# Nanobody swaps against a molybdopterin synthase sulfur carrier subunit

The target was the molybdopterin synthase sulfur carrier subunit from Planctomycetales.

Target sequence: MNVEVKLFAVAKQLSGTESISVELPADATVEELREAISEQHAELRDITARAMIAINAEYVNNKASVPADSEIALIPPVSGG

Starting nanobody, numbered sequentially along the chain: DVQLVESGGGVVQPGGSLRLSCVASGYTESLNEMGWYRQAPGKEREKVAHILIYGLANYADSAKGRFTISRDESKNTVYLQMNSLRPEDTAAYYCRATNYPGDVEYWGQGTLVTVSS

Backbone model:
Amino acid sequence: MNVEVKLFAVAKQLSGTESISVELPADATVEELREAISEQHAELRDITARAMIAINAEYVNNKASVPADSEIALIPPVSGG
Amino acid sequence: DVQLVESGGGVVQPGGSLRLSCVASGYTESLNEMGWYRQAPGKEREKVAHILIYGLANYADSAKGRFTISRDESKNTVYLQMNSLRPEDTAAYYCRATNYPGDVEYWGQGTLVTVSS
């Protein structure tokens, strides 16, 4: 399946776009999503390891499943202040 | 430590509006989620809305279309605009903040909203 991942802050800057398309197997986990982002969009590899994933505006852990047709966001860590 | 202070509660007539504010102070650099919960007498506390950093918002069904959550990251402040208020919205409203799922949760003392004629 293909999912759209919204990008913010440094991730948006590194990719040059507001979102990316990521190909996943059916029933993929969030951990597998992170791996797919790193493989398919190498410019995001480092930030994806440190970023949080939100699905439908809820933070999820790496074991959560990625639903089809969900809103997915890659949320980089906030810089100190 | 993080401290949360709510304001903006009060008494309004049905159909009225209120805007709640919650100001976070202390060590606030990594508050990735802030939100509003409410508890009416005799009921369990329930989520009203939450907002993540960068403005991604999630609403309970009871709030959709009437309430709007927003966030001013420069002031570590979250707002809840409540329109078309009903007597069923009468509750103590609590601000919640956390950094990550399963991390420490911070709660305010609450602000009372009463909707009655």
């Amino acid at each position: 399946m293909n999912v759209e991942v919204k990008l913010f802050a440094v991730a948006k800057q590194l990719s040059g776009t507001e979102s990316i398309s990521v190909e996943l197997p059916a029933d993929a986990t969030v951990e597998e999503l992170r791996e797919a982002i790193s493989e398919q969009h190498a410019e995001l590899r480092d930030i994806t390891a440190r970023a949080m994933i939100a699905i439908n505006a809820e933070y999820v852990n790496n074991k959560a499943s990625v639903p089809a047709d969900s809103e997915i966001a890659l949320i980089p860590p906030v810089s100190g202040g | 430590d993080v401290q949360l202070v709510e304001s903006g509660g009060g008494v309004v007539q049905p159909g009225g509006s209120l805007r709640l504010s919650c100001v976070a102070s202390g060590y606030t650099e990594s508050l990735n989620e802030m939100g509003w919960y409410r508890q009416a007498p005799g009921k369990e506390r329930e989520k009203v809305a939450h907002i993540l950093i960068y403005g991604l918002a999630n609403y309970a069904d009871s709030a959709k279309g009437r309430f709007t959550i927003s966030r001013d990251e420069s002031k570590n402040t979250v707002y809840l605009q409540m329109n078309s208020l009903r007597p069923e919205d009468t509750a103590a409203y609590y601000c919640r903040a956390t950094n990550y799922p399963g991390d420490v949760e911070y709660w305010g003392q609450g602000t009372l909203v009463t909707v009655s004629s």

All structures and binding effects described here were computed, and none was measured.

## Trial 1: Ile53→Leu, Tyr54→Lys, Tyr100→Pro

These three binder swaps were predicted to diminish binding sharply relative to the starting design. In CDR2, Ile53 had rested on the target's Val78, and Tyr54 on its Phe8, Ala9 and Ile75; in CDR3, Tyr100 had met target Met52. The variant had no reliable placement, possibly because both rings had left nonpolar surfaces.

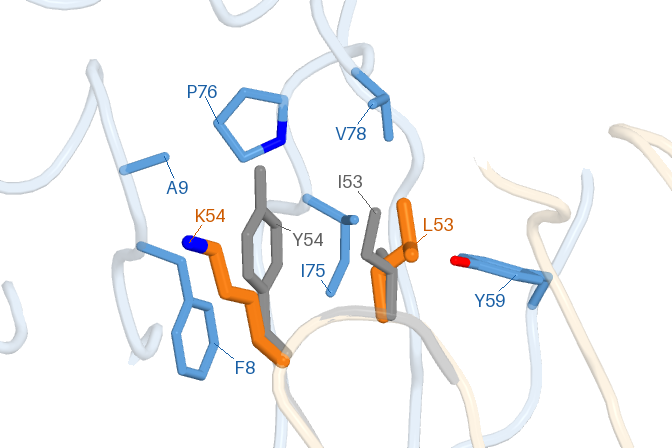
Tyr54→Lys and Ile53→Leu are overlaid on the earlier pose near target Phe8, Ile75 and Val78, with old side chains gray, new ones orange and target residues blue. The close-ups each come from a single predicted structure, whose polar contacts are dashed; only those that persist from model to model count as bonds in the text.

## Trial 2: Leu56→Ile, Asn58→Lys

Predicted affinity increased with this CDR2 pair. Ile56 kept leucine's contacts with target Phe8 and Ala57 and also reached Ile75. Asn58 had hydrogen-bonded to the backbone of target Asn56, whereas Lys58 lay along target Ala57 and Glu58, forming a salt bridge with the latter. Binder Ile53 also gained a backbone hydrogen bond to target Tyr59. Fuller packing and charge pairing may both have helped, and the variant became the current lead.

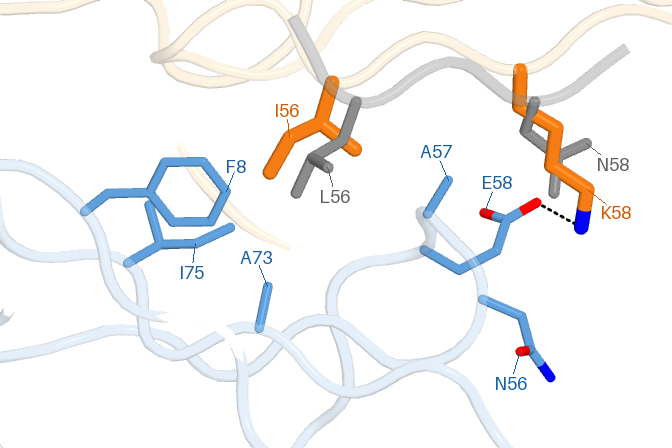
Leu56→Ile and Asn58→Lys are shown with target Phe8, Asn56, Ala57, Glu58 and Ile75.

## Trial 3: Tyr54→Asp

This lone swap caused a large decrease in predicted affinity. The binder's tyrosine had covered target Phe8, Ala9, Ile75, Pro76 and Val78 and hydrogen-bonded to the Pro76 backbone. With aspartate, no dependable complex emerged. A short, charged side chain probably could neither cover this hydrophobic patch nor shed its water cheaply.

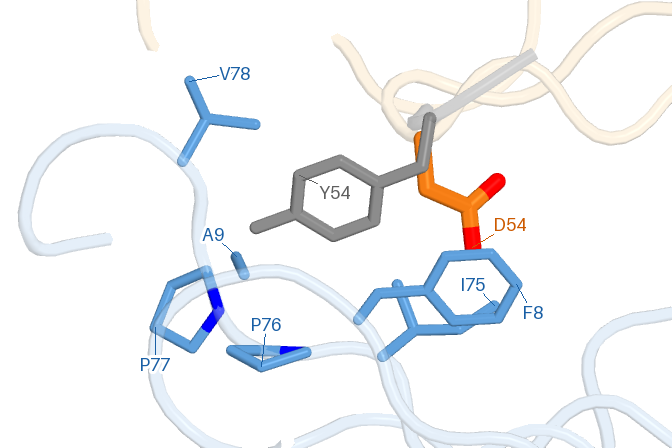
Tyr54→Asp is overlaid on the earlier pose beside target Phe8, Ala9, Ile75 and Pro76.

## Trial 4: Asn32→Lys, His50→Tyr, Leu52→Phe

Together these were predicted to diminish binding greatly. Binder Asn32, in CDR1, had touched target Met52 and Tyr59, with a backbone hydrogen bond to the latter. In CDR2, His50 had bonded to the target's Ala57 backbone, and Leu52 had sat against that alanine and Tyr59. The larger replacements may have crowded the site, but the pose was too uncertain to tell.

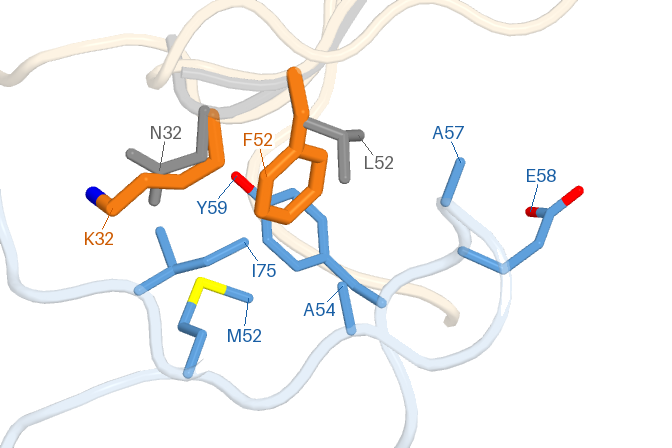
Leu52→Phe and Asn32→Lys are overlaid on the earlier pose near target Met52, Ala57 and Tyr59.

## Trial 5: Leu52→Asp, Ile56→Gln, Tyr100→Gln

Predicted affinity decreased steeply with these swaps, and the binder found no convincing position. Polar groups had replaced side chains lying against target Phe8, Met52, Ala57, Tyr59 and Ile75, which plausibly removed much of the hydrophobic contact.

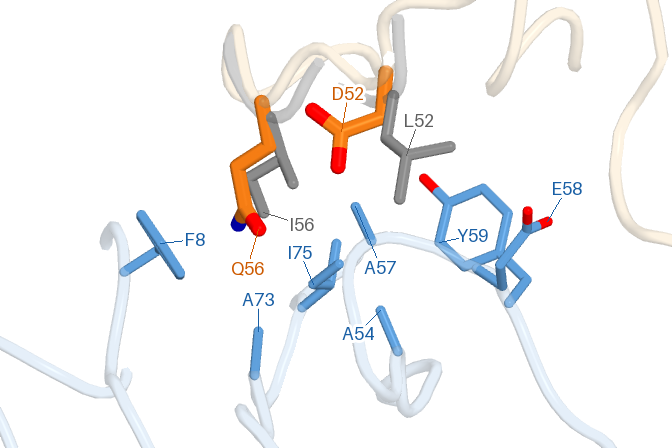
Leu52→Asp and Ile56→Gln are overlaid on the earlier pose near target Phe8, Ala57, Tyr59 and Ile75.

## Trial 6: Ile53→Arg

Arginine at binder position 53 was predicted to boost binding. Like isoleucine, it touched target Ile75 and Val78 and kept the backbone hydrogen bond to Tyr59, while framework Lys47 lost its salt bridge to target Glu58. Arginine's long stem can lie against nonpolar groups, but these contacts did not explain the gain. The swap was carried into the current lead.

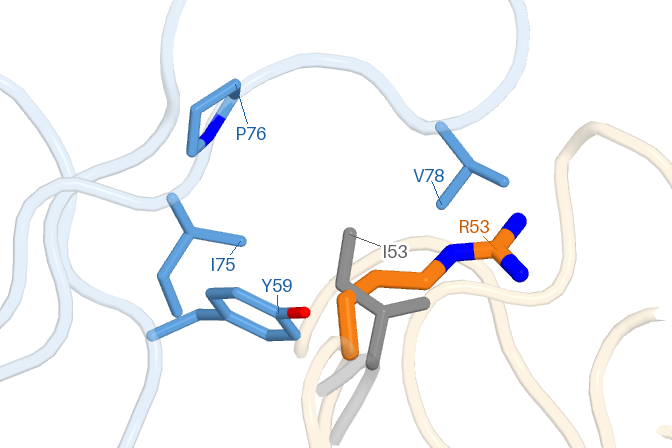
Ile53→Arg is shown with target Tyr59, Ile75 and Val78.

## Trial 7: Asn32→Arg, Leu52→Ile, Tyr100→Trp

A large decrease in predicted affinity followed these swaps. Binder Arg32 still met target Met52 and Tyr59 and kept the backbone bond, Ile52 still met target Ala57 and Tyr59, and Trp100 still met Met52. The unchanged contacts left the loss unexplained.

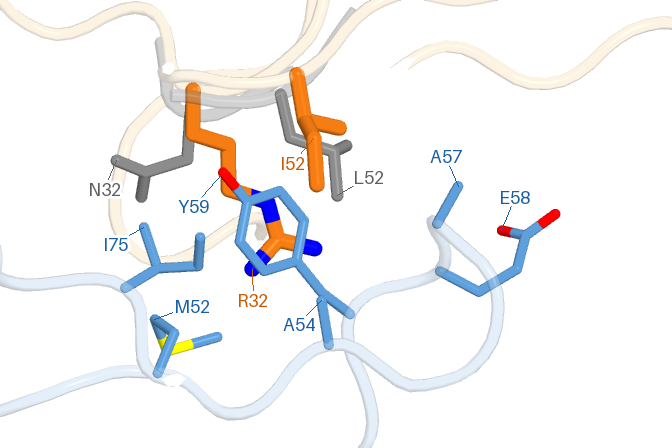
Leu52→Ile and Asn32→Arg are shown with target Met52, Ala57 and Tyr59.

## Trial 8: His50→Arg, Tyr54→Lys, Tyr100→Phe

This combination was predicted to diminish binding severely and yielded no trustworthy pose. It removed the binder side chains that had bonded to the target backbone at Ala57 and Pro76. Lysine probably suited the patch around target Phe8 poorly, though its effect was not isolated.

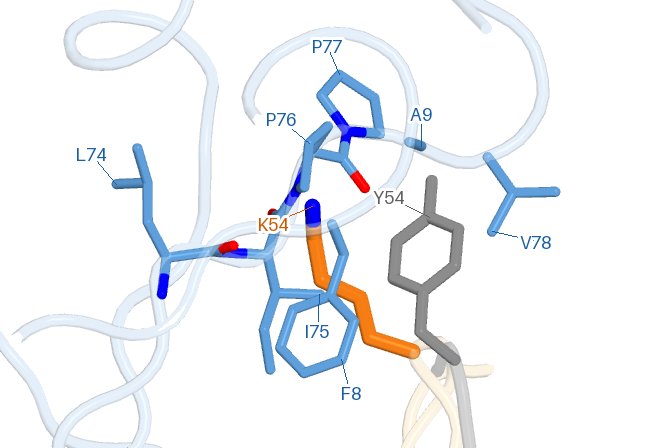
Tyr54→Lys is overlaid on the earlier pose beside target Phe8, Ala9, Ile75 and Pro76.

## Trial 9: Tyr54→Arg, Ile56→Trp

With this pair, predicted affinity decreased sharply. Both original binder residues had leaned on target Phe8 and Ile75. Adding a charge and a bulky ring there may have spoiled the fit, although the variant could not be placed with confidence.

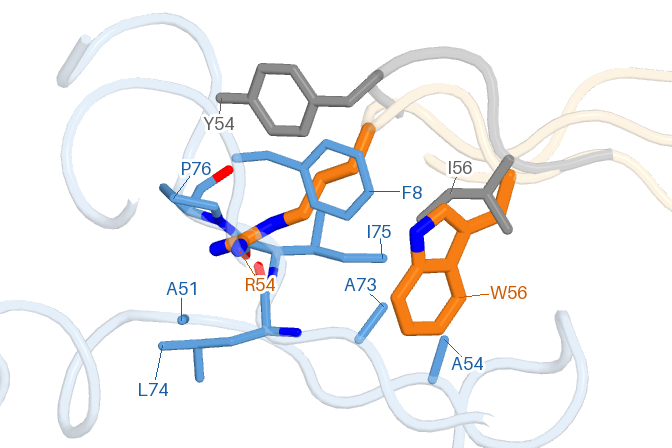
Tyr54→Arg and Ile56→Trp are overlaid on the earlier pose near target Phe8, Ile75 and Pro76.

## Trial 10: Asn32→Leu, Lys58→Thr

These swaps were predicted to diminish binding greatly. Binder Leu32 preserved asparagine's contacts, but Thr58 touched only target Ala57, giving up the salt bridge to Glu58. Binder Lys47 regained its own bridge to that glutamate and Pro101 reached target Met52. However, binder Glu33 came close to the like-charged Glu58, and Tyr54 lost its bond to target Pro76. Poorer charge matching may have contributed.

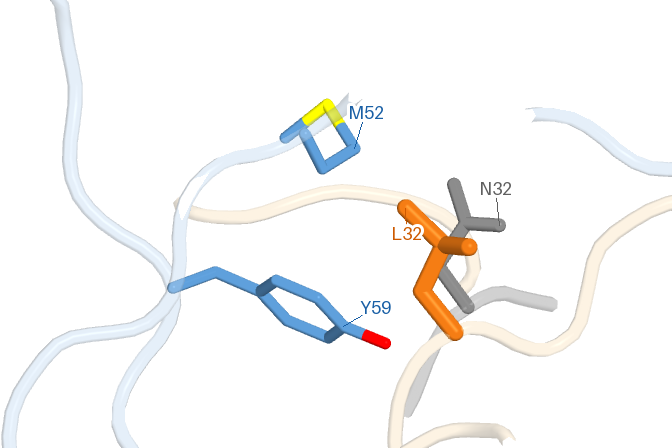
Asn32→Leu is shown with target Met52 and Tyr59.

## Trial 11: Asn32→Ile, Leu52→Met, Tyr54→His

Predicted affinity decreased heavily with this set, and no reliable binding arrangement remained. Binder positions 32 and 52 had both contacted target Tyr59. At position 54, histidine's smaller, more polar ring may have been unable to cover target Phe8 while reaching the Pro76 backbone.

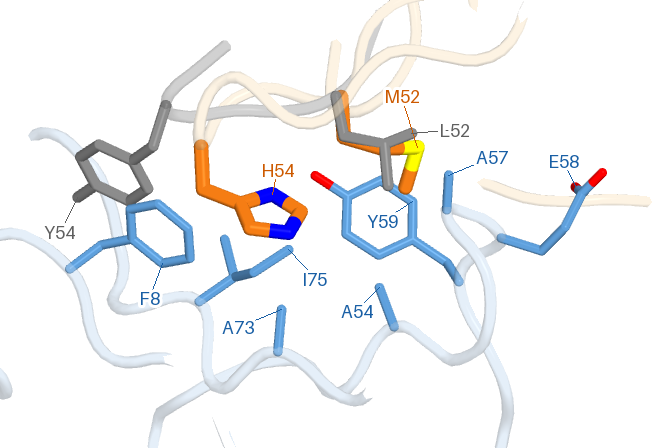
Tyr54→His and Leu52→Met are overlaid on the earlier pose near target Phe8, Ala57, Tyr59 and Ile75.

## Trial 12: His50→Arg, Arg53→Ile, Tyr54→Ile

These CDR2 swaps were predicted to diminish binding drastically, leaving the pose unresolved. They reversed the favorable swap at binder position 53 and replaced the histidine bonded to target Ala57. Ile54, though hydrophobic, also lacked tyrosine's ring and a hydroxyl to offer target Pro76. Any of these could have mattered.

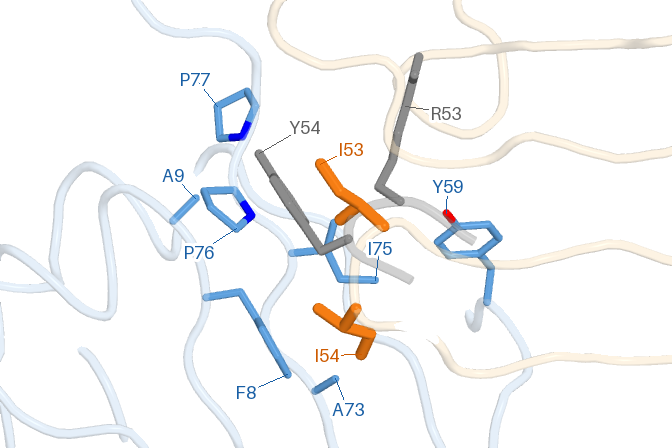
Tyr54→Ile and Arg53→Ile are shown with target Phe8, Tyr59, Ile75 and Pro76.

## Trial 13: Ala57→Phe, Lys58→Arg, Tyr100→Asp

The three swaps produced a large decrease in predicted affinity. Binder Phe57 only grazed target Ala57, as its predecessor had. Arg58 kept the salt bridge to target Glu58, with less packing there, and bonded to the Asn56 backbone; binder Lys47 also bridged to Glu58. Asp100, however, scarcely reached target Met52, so lost hydrophobic cover may have outweighed the polar gains.

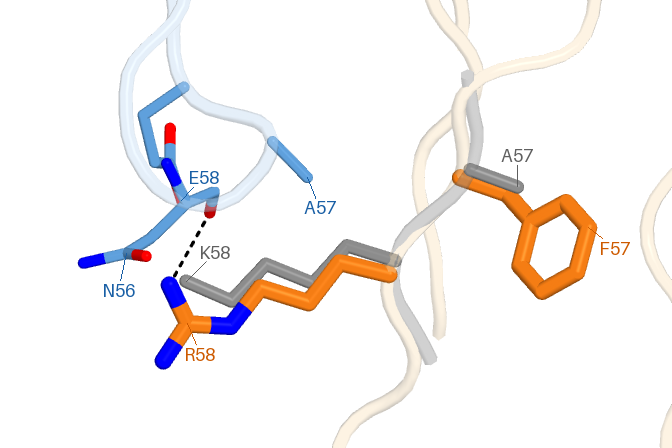
Lys58→Arg and Ala57→Phe are shown with target Asn56, Ala57 and Glu58.

## Trial 14: Asn32→Phe, Glu33→Val, Lys58→Trp

This trio was predicted to diminish binding strongly. Binder Val33 made fuller contact with target Tyr59 than glutamate had, but Phe32 lost the backbone bond to that tyrosine. Trp58 gave up the salt bridge to target Glu58 and merely brushed its Ala57. The added hydrophobic surface apparently did not repay these losses.

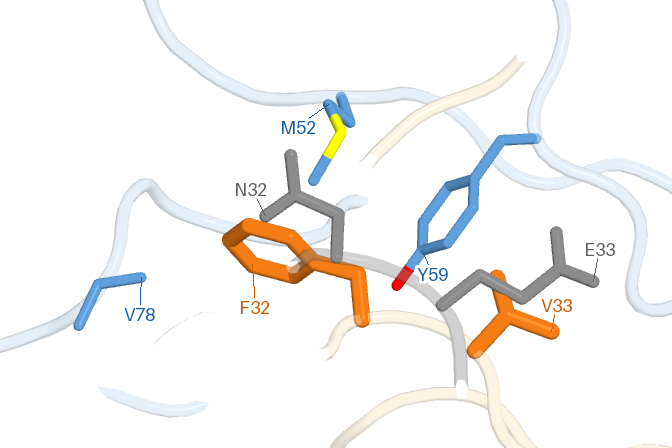
Asn32→Phe and Glu33→Val are shown with target Met52, Tyr59 and Val78.

## Trial 15: Leu52→Phe, Arg53→Ser

Predicted affinity decreased steeply with these neighboring swaps. Binder Phe52 extended leucine's contacts to target Met52, Glu58 and Ile75, while Tyr100 gained a bond to the Ile75 backbone and contact with Pro77. Yet Ser53 hardly reached target Ile75 or Val78, and both it and binder Asn32 lost their backbone bonds to Tyr59. The new contacts seem to have been a poor trade for that anchoring.

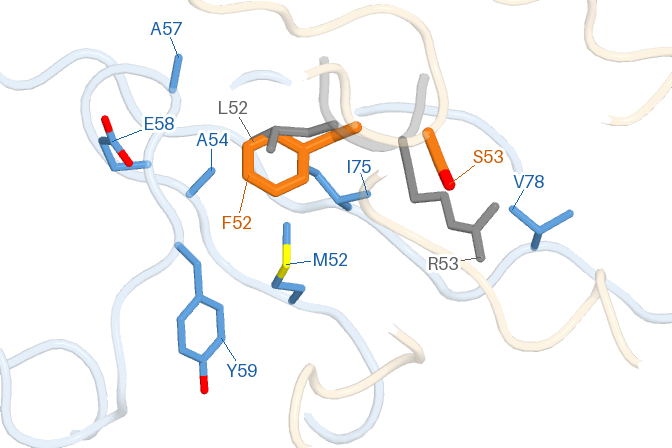
Leu52→Phe and Arg53→Ser are shown with target Met52, Tyr59, Ile75 and Val78.

## Trial 16: Leu52→His, Ile56→Leu, Tyr100→Trp

These swaps were predicted to diminish binding by a wide margin. The binder's His52 brought polarity to a spot against target Ala57 and Tyr59, Leu56 restored a residue that had not reached Ile75, and Trp100 enlarged the ring facing Met52. Without a credible pose, their roles could not be separated.

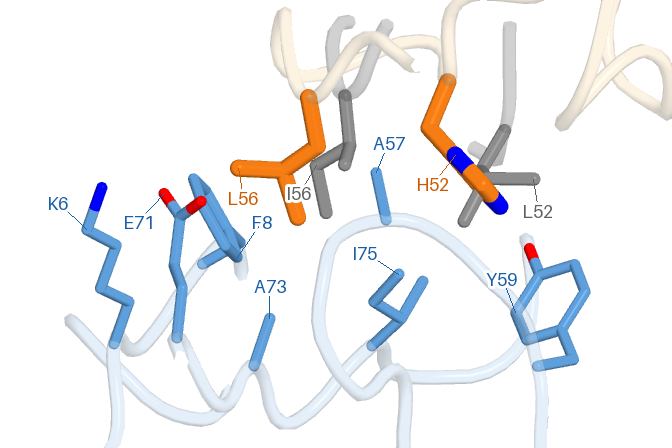
Ile56→Leu and Leu52→His are shown with target Phe8, Ala57, Tyr59 and Ile75.

## Trial 17: Glu29→Phe, Ala57→Thr, Gly102→Arg

Together these were predicted to boost binding. Binder positions 29 in CDR1 and 102 in CDR3 made no consistent target contact before or after, and Thr57, like alanine, only skimmed target Ala57. The unchanged binder Tyr100, however, gained contact with target Tyr59 and a hydrogen bond to the Val60 backbone. This suggested an indirect effect, perhaps on loop shape, and all three swaps entered the current lead.

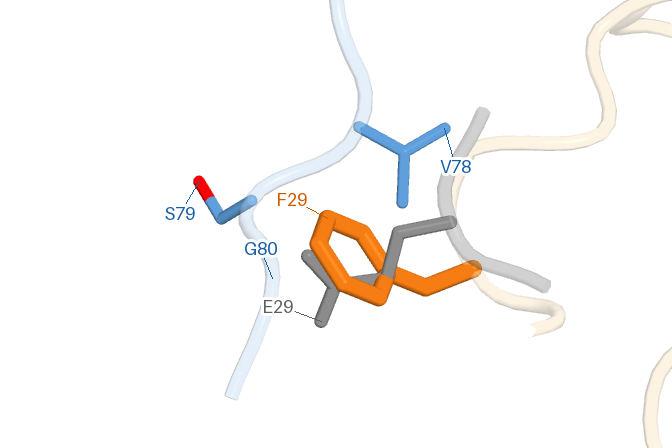
Glu29→Phe is shown with target Val78, Ser79 and Gly80.

## Trial 18: Arg53→Lys

Predicted affinity decreased with lysine at binder position 53. It kept arginine's charge, its backbone bond to target Tyr59 and its contacts with Ile75 and Val78. The contacts therefore gave no reason for the loss, though positive charge alone did not appear to account for arginine's advantage.

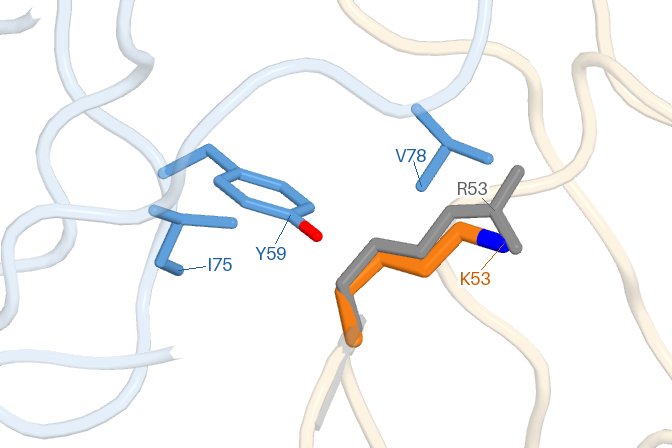
Arg53→Lys is shown with target Tyr59, Ile75 and Val78.

## Trial 19: Asn32→His, Leu52→Gln, Arg53→Ser

This set was predicted to diminish binding sharply and gave no dependable complex. All three original binder residues had engaged target Tyr59. A polar side chain at position 52 and a short one at 53 may have undermined the packing around it.

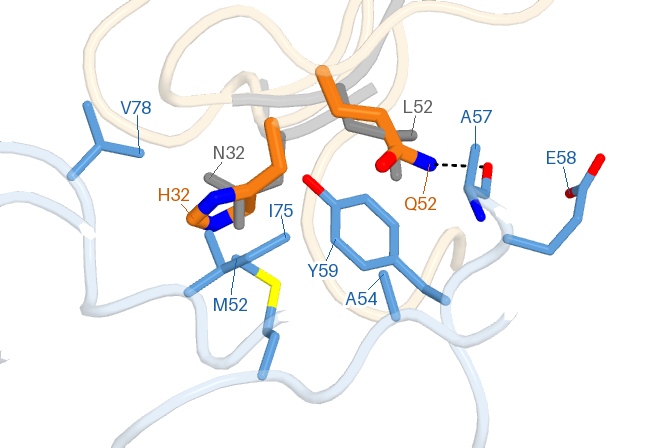
Leu52→Gln and Asn32→His are shown with target Met52, Ala57 and Tyr59.

## The final design

The best design came from trial 17 and carried Glu29→Phe, Ile53→Arg, Leu56→Ile, Ala57→Thr, Asn58→Lys and Gly102→Arg. Its predicted affinity was far higher than that of the start, and its interface was modelled with confidence.

Final sequence: DVQLVESGGGVVQPGGSLRLSCVASGYTFSLNEMGWYRQAPGKEREKVAHILRYGITKYADSAKGRFTISRDESKNTVYLQMNSLRPEDTAAYYCRATNYPRDVEYWGQGTLVTVSS

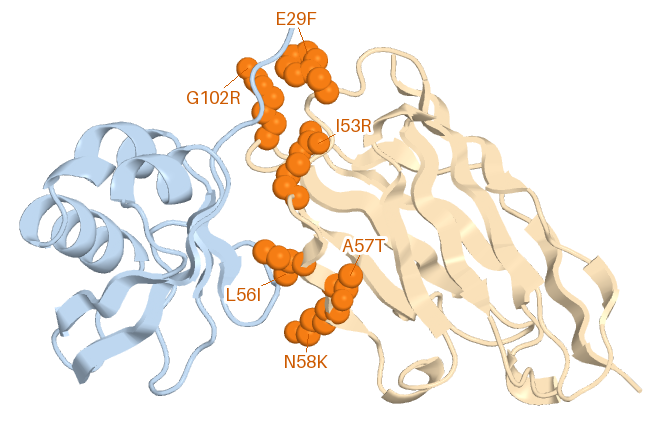
The whole final complex is shown with the target pale blue, the binder pale orange and side chains that differ from the start as orange spheres.

## What this target wants from a binder

The predictions favored an interface carried mainly by CDR2. Binder Tyr54 supplied a ring over target Phe8, Ala9, Ile75 and Pro76, plus a bond to the Pro76 backbone. Aliphatic Ile56 and Leu52 extended the hydrophobic contact across target Ala57 to Tyr59. At binder position 53, beside target Ile75 and Val78, arginine was preferred to both isoleucine and lysine.

Around that core, the favored design paired binder Lys58 and Lys47 with target Glu58 and bonded His50 to the target's Ala57 backbone. Binder Asn32 and Arg53 held target Tyr59 through backbone hydrogen bonds, while Tyr100 covered Met52 and Tyr59 and bonded to the Val60 backbone.

The predictions argued most directly against aspartate at binder position 54, and every other variant lacking that tyrosine also fared badly. They also disfavored combinations that replaced Asn32, His50, Leu52 or Tyr100, put polar or bulky groups at 56, shortened 53 to serine or removed the charge at 58, although those swaps were never tried alone.